# Fitting a minibinder to the C-terminal helix of a YbaB/EbfC protein

A phenylalanine stands out from the C-terminal helix of the target, a YbaB/EbfC DNA-binding family protein from Thermomonosporaceae. Its ring belongs to a long nonpolar stripe edged with charged residues, and a helical minibinder of 93 residues lies along that stripe. The structures and outcomes described here are all computed predictions, with no binding measurements behind them.

Target sequence: MSEFGDLANMDIDRLLRISEEYSAKVQEMQERSADLKGHAESKDRRIKVTCTVDGGITDIDIDPRAMRMSAANFAETLKTLIHEANADLQRQLSELMTETYGAEANPLSFKDNQKEAHERVEAAAAMFDRTLEDAMTELSRISKQLGL

Starting binder: SKHNFKRMIKRIEKLIEFIDKIEENPDLLKKKSREDVILGRDIEISLMVKLKIVIKEVENLPDAPDYEEEIEAFKEDVDSFQRFIKIVEKELN

Modelled complex:
Amino acid sequence: MSEFGDLANMDIDRLLRISEEYSAKVQEMQERSADLKGHAESKDRRIKVTCTVDGGITDIDIDPRAMRMSAANFAETLKTLIHEANADLQRQLSELMTETYGAEANPLSFKDNQKEAHERVEAAAAMFDRTLEDAMTELSRISKQLGL
Amino acid sequence: SKHNFKRMIKRIEKLIEFIDKIEENPDLLKKKSREDVILGRDIEISLMVKLKIVIKEVENLPDAPDYEEEIEAFKEDVDSFQRFIKIVEKELN
């Protein structure tokens, strides 16, 4: 039974409580996720990478002494730091999702941090798809009500 | 996978079609109870946040460049959800 089918059958008082709780959790997630920053730095601290949810890579800080390495070594180091900064951001998002929705509802939980990147994508996509399916069911009901 | 993402994009387009009708005629929201409007807003906020997470996870893939078109499509969908949410919040106020 879909969550949204259950919502359609509830009385008004229960619907208001669910809506208020849901809105508070989603708004908290939206606000806090926007401020998160993922960080990584090289072992010698000469290269630092920063990323955000909405901005991608927002800063790359390079000490001039890092430019002494070969181009190939520099490129490999930077690729590693980008992956690490994104992993740090994802860890923070996973913690935020767990705080907001509980560990069972979070495909990005610490239990999943060691999964391959494709497994994390599939888990996130499945979570979105479930919500989209429920939203489409509710919109179909509303469309009939409005004559659309 | 690319197949799964294309299926998601197609399904999101159907949702966007409904959203676009409300954006063109916001007075349709007045036919709904306030409680239903609030629920619809909160569902759309949840979709937007979850789609942002999907975008970020795809951008973390080693082969992320292969998904550039899908990432851009998802980002456009996020913008559409955000516009709809703002319209709904204006009606609620």
């Amino acid at each position: 039974m879909s969550e949204f089918g259950d919502l359609a059958n509830m009385d008004i008082d229960r619907l208001l409580r669910i809506s208020e709780e849901y809105s508070a959790k989603v708004q908290e997630m939206q606000e806090r996720s926007a401020d998160l920053k993922g960080h990584a730095e090289s072992k010698d601290r000469r290269i630092k990478v920063t990323c955000t949810v909405d901005g991608g890579i927002t800063d790359i800080d390079i000490d001039p002494r890092a430019m002494r390495m070969s181009a190939a070594n520099f490129a490999e180091t930077l690729k590693t730091l980008i992956h690490e900064a994104n992993a740090d951001l994802q860890r923070q998002l996973s913690e935020l999702m767990t705080e907001t929705y509980g560990a069972e509802a979070n495909p990005l939980s610490f239990k999943d941090n060691q999964k391959e990147a494709h497994e994390r994508v599939e888990a996130a996509a499945a979570m979105f798809d479930r919500t989209l399916e429920d939203a489409m069911t509710e919109l179909s009901r509303i469309s009939k009500q409005l004559g659309l | 996978s690319k197949h799964n993402f294309k299926r998601m994009i197609k399904r999101i387009e159907k949702l966007i079609e409904f959203i676009d009708k409300i954006e063109e005629n916001p007075d349709l929201l007045k036919k709904k109870s306030r409680e239903d409007v609030i629920l619809g807003r909160d569902i759309e906020i949840s979709l937007m946040v979850k789609l942002k997470i999907v975008i970020k996870e795809v951008e973390n893939l080693p082969d992320a460049p292969d998904y550039e078109e899908e990432i851009e499509a998802f980002k456009e969908d996020v913008d559409s959800f955000q516009r709809f949410i703002k319209i709904v919040e204006k009606e609620l106020n």

The ring is the target's Phe128, surrounded by Met8 and Ile12 from binder helix 1 and by Leu47, Lys50 and Leu51 from binder helix 3. All mutations are in the binder, and residues numbered above 93 always belong to the target. Each variant is compared with the reference, the best design up to that point.

## Arginine in place of Asn4, phenylalanine in place of Glu44

This pair of mutations is expected to enhance affinity. In helix 1, Asn4 only grazes the target's Glu122, Ala125 and Asp129. The longer, positive arginine lies across Ala125 and forms salt bridges with both acids. Position 44, in helix 3, makes no consistent contact before or after, while binder Lys56 newly meets target Val53. The salt bridges are the likelier source of the gain, though neither mutation is tested alone. Both enter the reference.

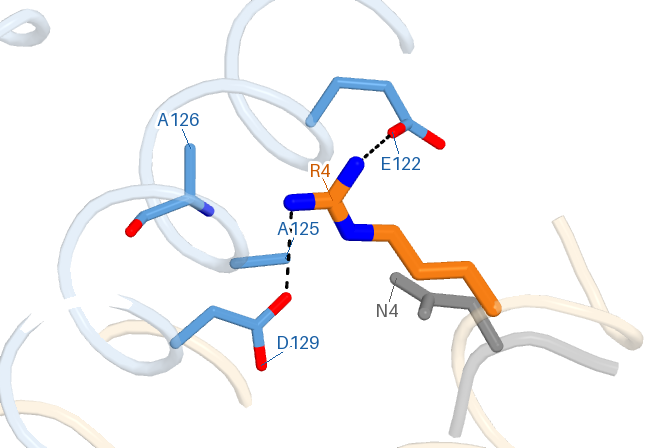
Arginine (orange) in place of Asn4 (gray), with target residues Glu122, Ala125, Ala126 and Asp129 in blue. These views use one predicted model apiece and draw its polar contacts as dashes; the text goes by what most predictions agree on, which may be fewer bonds.

## Arginine in place of Lys21, methionine in place of Lys56

Predicted affinity stays about level, and neither mutation is kept. Arginine in helix 1 rests against the target's terminal Leu148, which lysine only brushes. The binder shifts, and position 56 in helix 3 trades target Val53 for target Tyr22, with no net benefit.

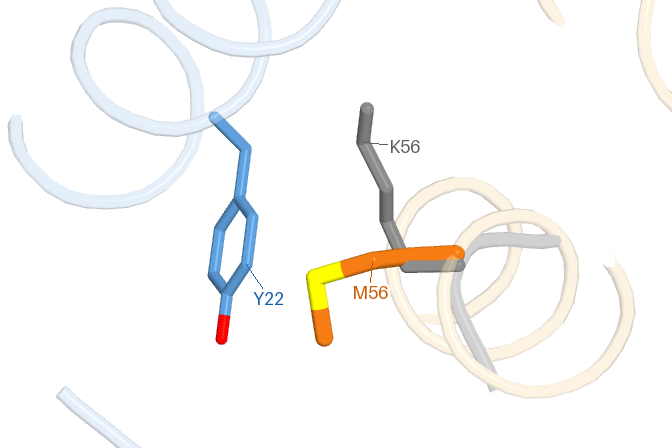
Methionine in place of Lys56 near target Tyr22, with the earlier binder overlaid on the new pose.

## Isoleucine in place of Phe5, glutamate in place of Arg11

Together, these helix 1 mutations are expected neither to help nor to hurt. Isoleucine scarcely reaches the target's Val121, against which Phe5 rests. Glutamate gives up the salt bridge to Asp129 but still touches Leu132. The bridge thus appears dispensable, perhaps because binder Arg4 also pairs with Asp129. The reference is unchanged.

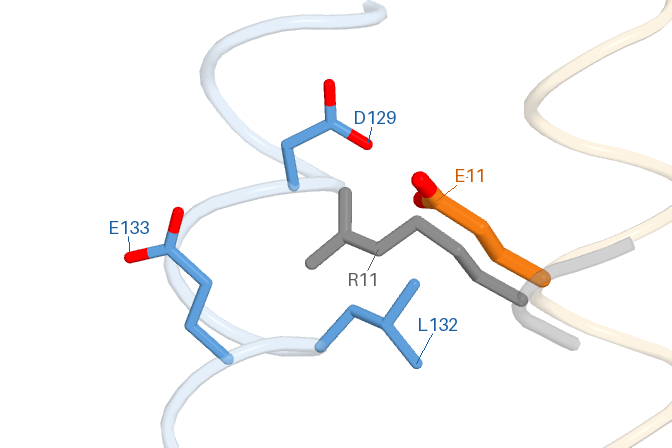
Glutamate in place of Arg11, beside target Asp129, Leu132 and Glu133.

## Valine in place of Arg11, glutamine in place of Leu61

The result is a large predicted loss, and the variant is dropped. Leu61, in a binder loop, covers the target's Ala117, His118 and Val121, whereas polar glutamine retains only Val121. Valine at position 11 touches Leu132 and Met136 but cannot pair with Asp129, and the binder shifts.

Since the preceding variant loses the same salt bridge at no evident cost, suspicion falls on the missing leucine. Valine, whose branched side chain suits helices poorly, may also contribute.

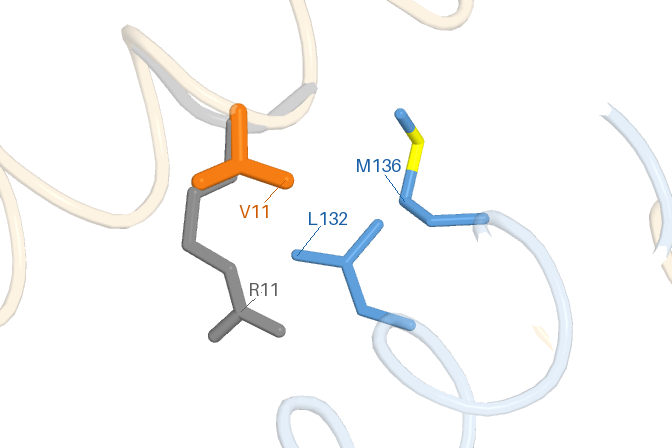
Valine in place of Arg11 near target Leu132 and Met136, with the earlier binder superimposed.

## Leucine in place of Gly40

This single mutation in helix 3 is expected to help, and it is carried forward. Glycine has no side chain to offer the target, while leucine reaches Ile142. As the binder resettles, its Phe18 meets Ser143, Lys32 meets Leu146 and Leu39 meets Glu138, while contacts with target Ser23 and Val53 lapse. Leucine probably fills a gap over the nonpolar stripe, and it may also steady the helix.

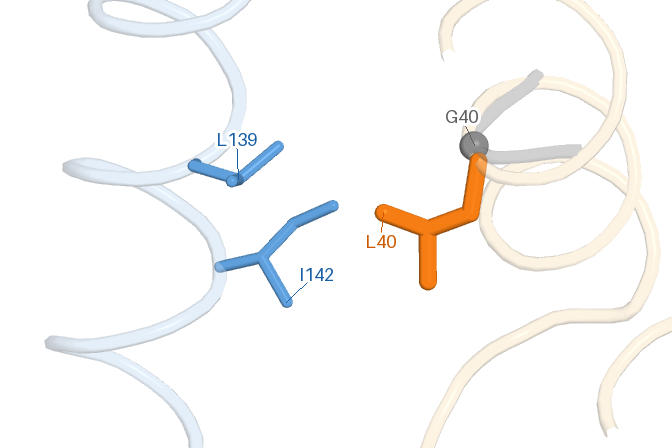
Leucine in place of Gly40 beside target Leu139 and Ile142, with the earlier binder overlaid.

## Asparagine in place of Lys21

By the score, asparagine is about equal to lysine, so Lys21 stays. Both residues touch the target's Leu148. This edge of the interface seems to demand neither a long side chain nor a positive charge.

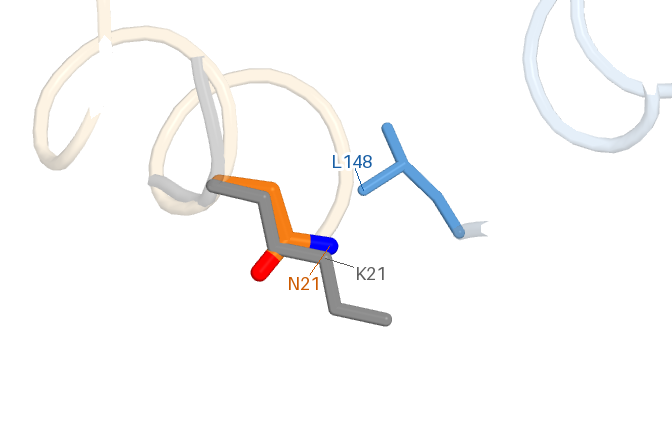
Asparagine in place of Lys21 next to target Leu148, with the earlier binder superimposed.

## Leucine in place of Lys14, valine in place of Leu15

These neighboring mutations in helix 1 bring a predicted gain, and both join the reference. Leu14 keeps the lysine's contact with target Met136 but offers it a wholly nonpolar partner. Val15 touches only Leu139, where Leu15 also reaches Leu132 and Met136. The pose adjusts, bringing binder Met8 against Ala125.

A better match to the methionine could explain the gain, as could a smaller residue letting the helices settle together. The paired change cannot distinguish these possibilities.

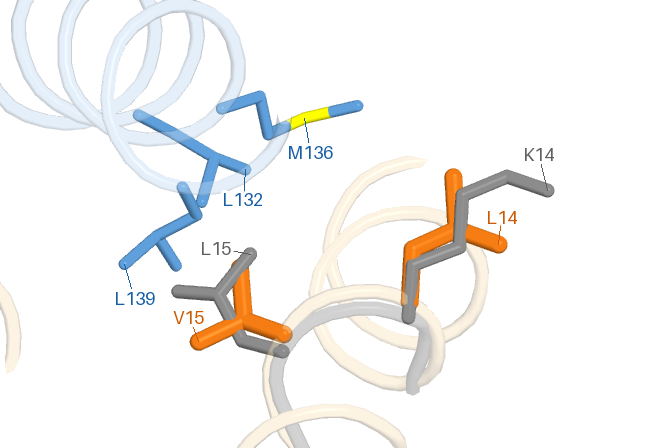
Leucine in place of Lys14 and valine in place of Leu15, with target Leu132, Met136 and Leu139 and the earlier binder overlaid.

## Phenylalanine in place of Arg4, valine in place of Phe18

This combination is expected to reduce affinity sharply and is set aside. Phe4 still lies on the target's Ala125 but cannot form the salt bridges to Glu122 and Asp129. Farther along helix 1, the Phe18 ring spans Leu139, Ile142 and Ser143, of which the smaller valine reaches only Leu139. The binder moves, and its Lys50 loses packing against Thr131. Both ends of helix 1 appear weakened, so the loss cannot be assigned to either mutation alone.

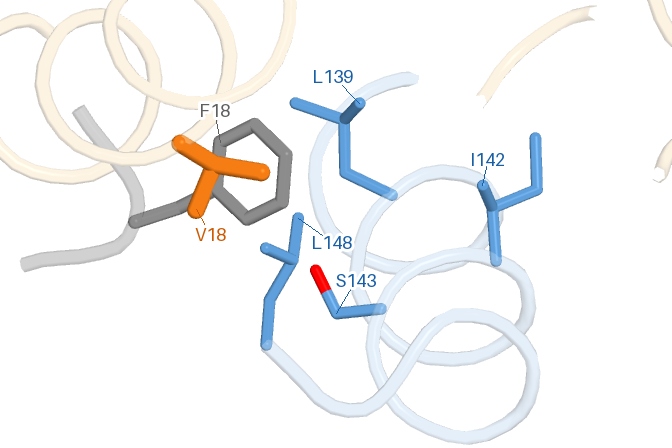
Valine in place of Phe18, with target Leu139, Ile142, Ser143 and Leu148.

## Arginine in place of Lys56, leucine in place of Ile87

No appreciable change in affinity is predicted, and the reference stands. Lys56 now has no lasting target contact, and arginine merely skims target Leu93. Position 87, in helix 4, stays off the interface with either side chain. Binder Leu14 slips away from Met136 without an evident penalty.

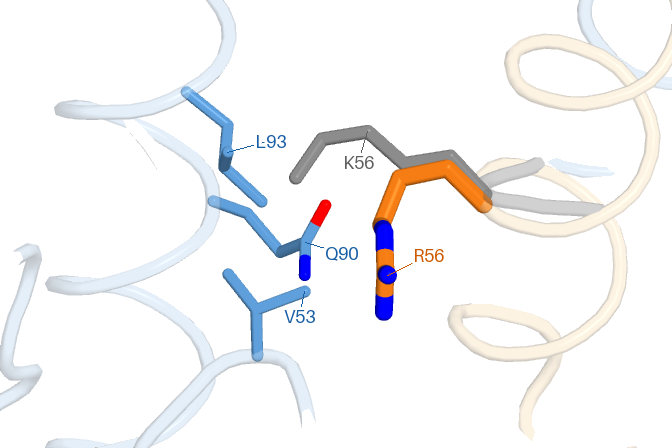
Arginine in place of Lys56 near target Val53, Gln90 and Leu93, with the earlier binder superimposed.

## Arginine in place of Lys56, valine in place of Asp66

This variant also roughly ties with the reference by the score and is not retained. Arg56 here leans on target Tyr22, while neither residue at position 66, in helix 4, engages the target. The changing partners of position 56 suggest that it has no well-defined pocket.

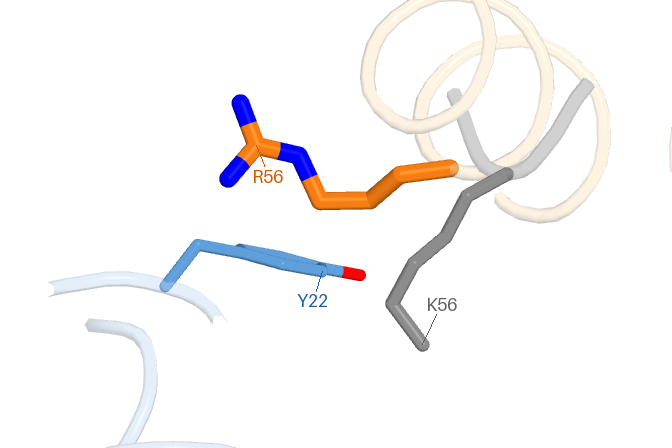
Arginine in place of Lys56, beside target Tyr22.

## Phenylalanine in place of Leu14

The larger side chain leaves predicted affinity essentially where it is, and Leu14 remains. Either residue lies against the target's Met136. Leucine apparently supplies enough nonpolar surface, and the ring finds no additional partner.

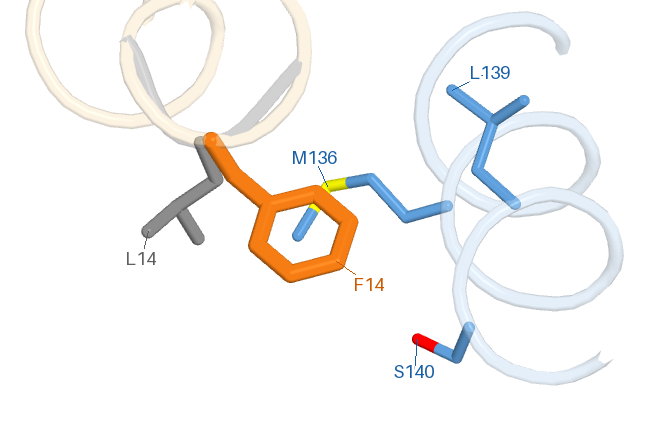
Phenylalanine in place of Leu14 near target Met136, Leu139 and Ser140, with the earlier binder overlaid.

## Isoleucine in place of Val58, leucine in place of Tyr67

The predicted effect is neutral, so the reference keeps its residues. Isoleucine in helix 3 contacts the target's Val121 just as valine does. In helix 4, leucine loses the tyrosine's glancing contact with His118, which probably contributes little.

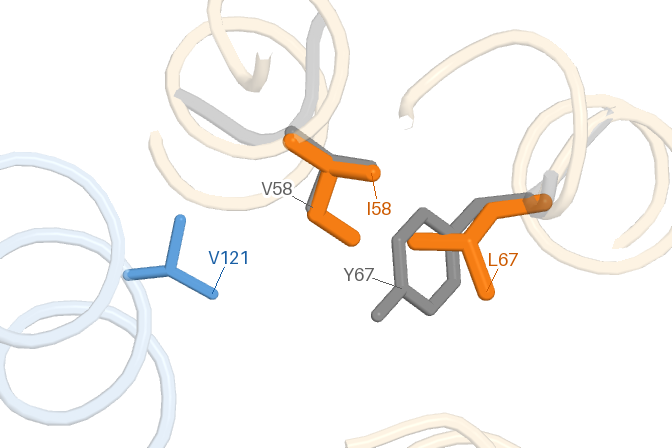
Isoleucine in place of Val58 and leucine in place of Tyr67, with target Val121 and the earlier binder superimposed.

## Asparagine in place of both Ser1 and Phe18

By the score this variant is far inferior, and it is discarded. At the binder's N terminus, Asn1 exchanges a faint contact with target Glu122 for a hydrogen bond to His118. Small, polar Asn18 keeps Leu139 but loses Ile142 and Ser143. The pose shifts, drawing binder Ile12 and Val15 onto Leu132 while Leu14, Lys21 and Lys50 lose packing contacts.

Both variants that remove Phe18 suffer large predicted losses. This points to the ring as an anchor, although each carries a second mutation.

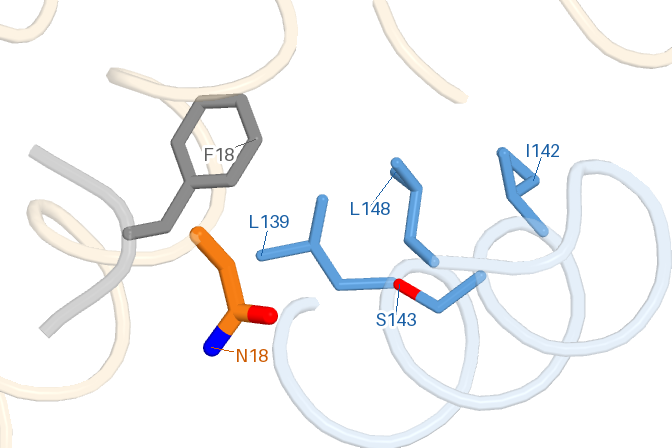
Asparagine in place of Phe18, with target Leu139, Ile142, Ser143 and Leu148.

## Methionine in place of Ile12, lysine in place of Ile22

These helix 1 mutations are expected to hurt considerably, and neither is adopted. Methionine preserves the contact with target Phe128. Position 22 touches the target only lightly, at Leu146 and Leu148 as isoleucine and at Ser143 and Leu146 as lysine.

The direct contacts explain little, but the surroundings change. Binder Phe18 loses Ile142, and binder Lys21 and Leu28 lose Leu148, although Lys32 gains a hydrogen bond to the Ile142 backbone. A charge at position 22 may disturb this largely nonpolar cluster, or methionine may fit Phe128 less well.

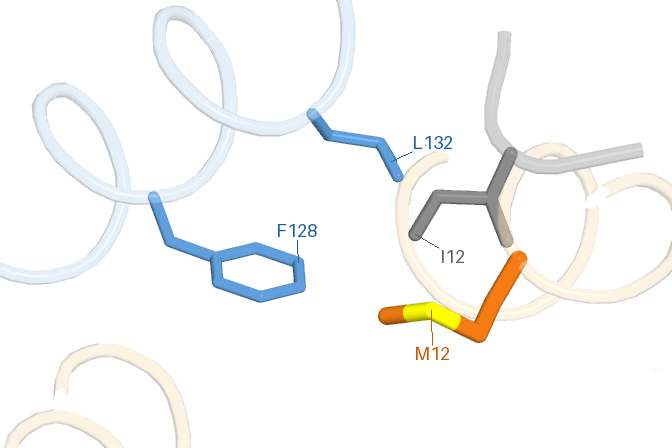
Methionine in place of Ile12, beside target Phe128 and Leu132.

## Leucine in place of Lys32, glutamine in place of Glu57

Affinity is expected to hold about steady, and the reference is retained. In a binder loop, Leu32 removes a positive charge near the target's Arg141 and touches Ile142 as well as Leu146, but forfeits a hydrogen bond to Gln145. In helix 3, Gln57 lies against Arg120 and Val121 without the glutamate's salt bridge to Arg120. These effects may cancel, or each may be small.

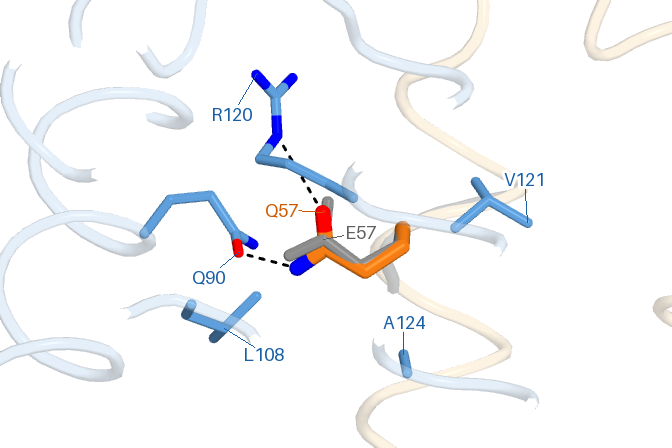
Glutamine in place of Glu57 near target Arg120, Val121 and Ala124, with the earlier binder overlaid.

## The resulting design

The best design combines Arg4, Leu14, Val15, Leu40 and Phe44, and it is far superior to the start by the score. Its interface is modelled with confidence. Phe44, which initially lacks a partner, now rests against the target's Leu139.

Final binder: SKHRFKRMIKRIELVIEFIDKIEENPDLLKKKSREDVILLRDIFISLMVKLKIVIKEVENLPDAPDYEEEIEAFKEDVDSFQRFIKIVEKELN

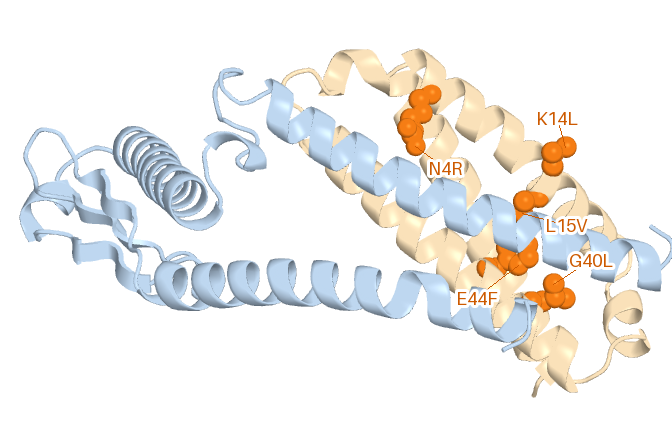
The final complex, with the target in pale blue, the binder in pale orange and side chains that differ from the start as orange spheres.

## What this target wants from a binder

The predictions favor nonpolar coverage along the target's C-terminal helix. Binder Met8, Ile12, Leu47 and Leu51 enclose Phe128, though their individual contributions are untested. Toward Leu139 and Ile142, the preferred arrangement is an aromatic ring at binder position 18 and leucine at 40, the only gain traced to a single mutation. Leu14 and Val15 are favored as a pair, and Leu61 covers the patch around Val121. On the acidic flank, arginine at position 4 suits Glu122 and Asp129.

The changes tried at binder positions 21 and 56 bring no predicted benefit, nor does extra bulk at 14 or 58. The predictions argue most consistently against a small residue at position 18. On the less certain evidence of individual paired variants, they also discourage phenylalanine at 4, valine at 11 with glutamine at 61, and methionine at 12 with lysine at 22.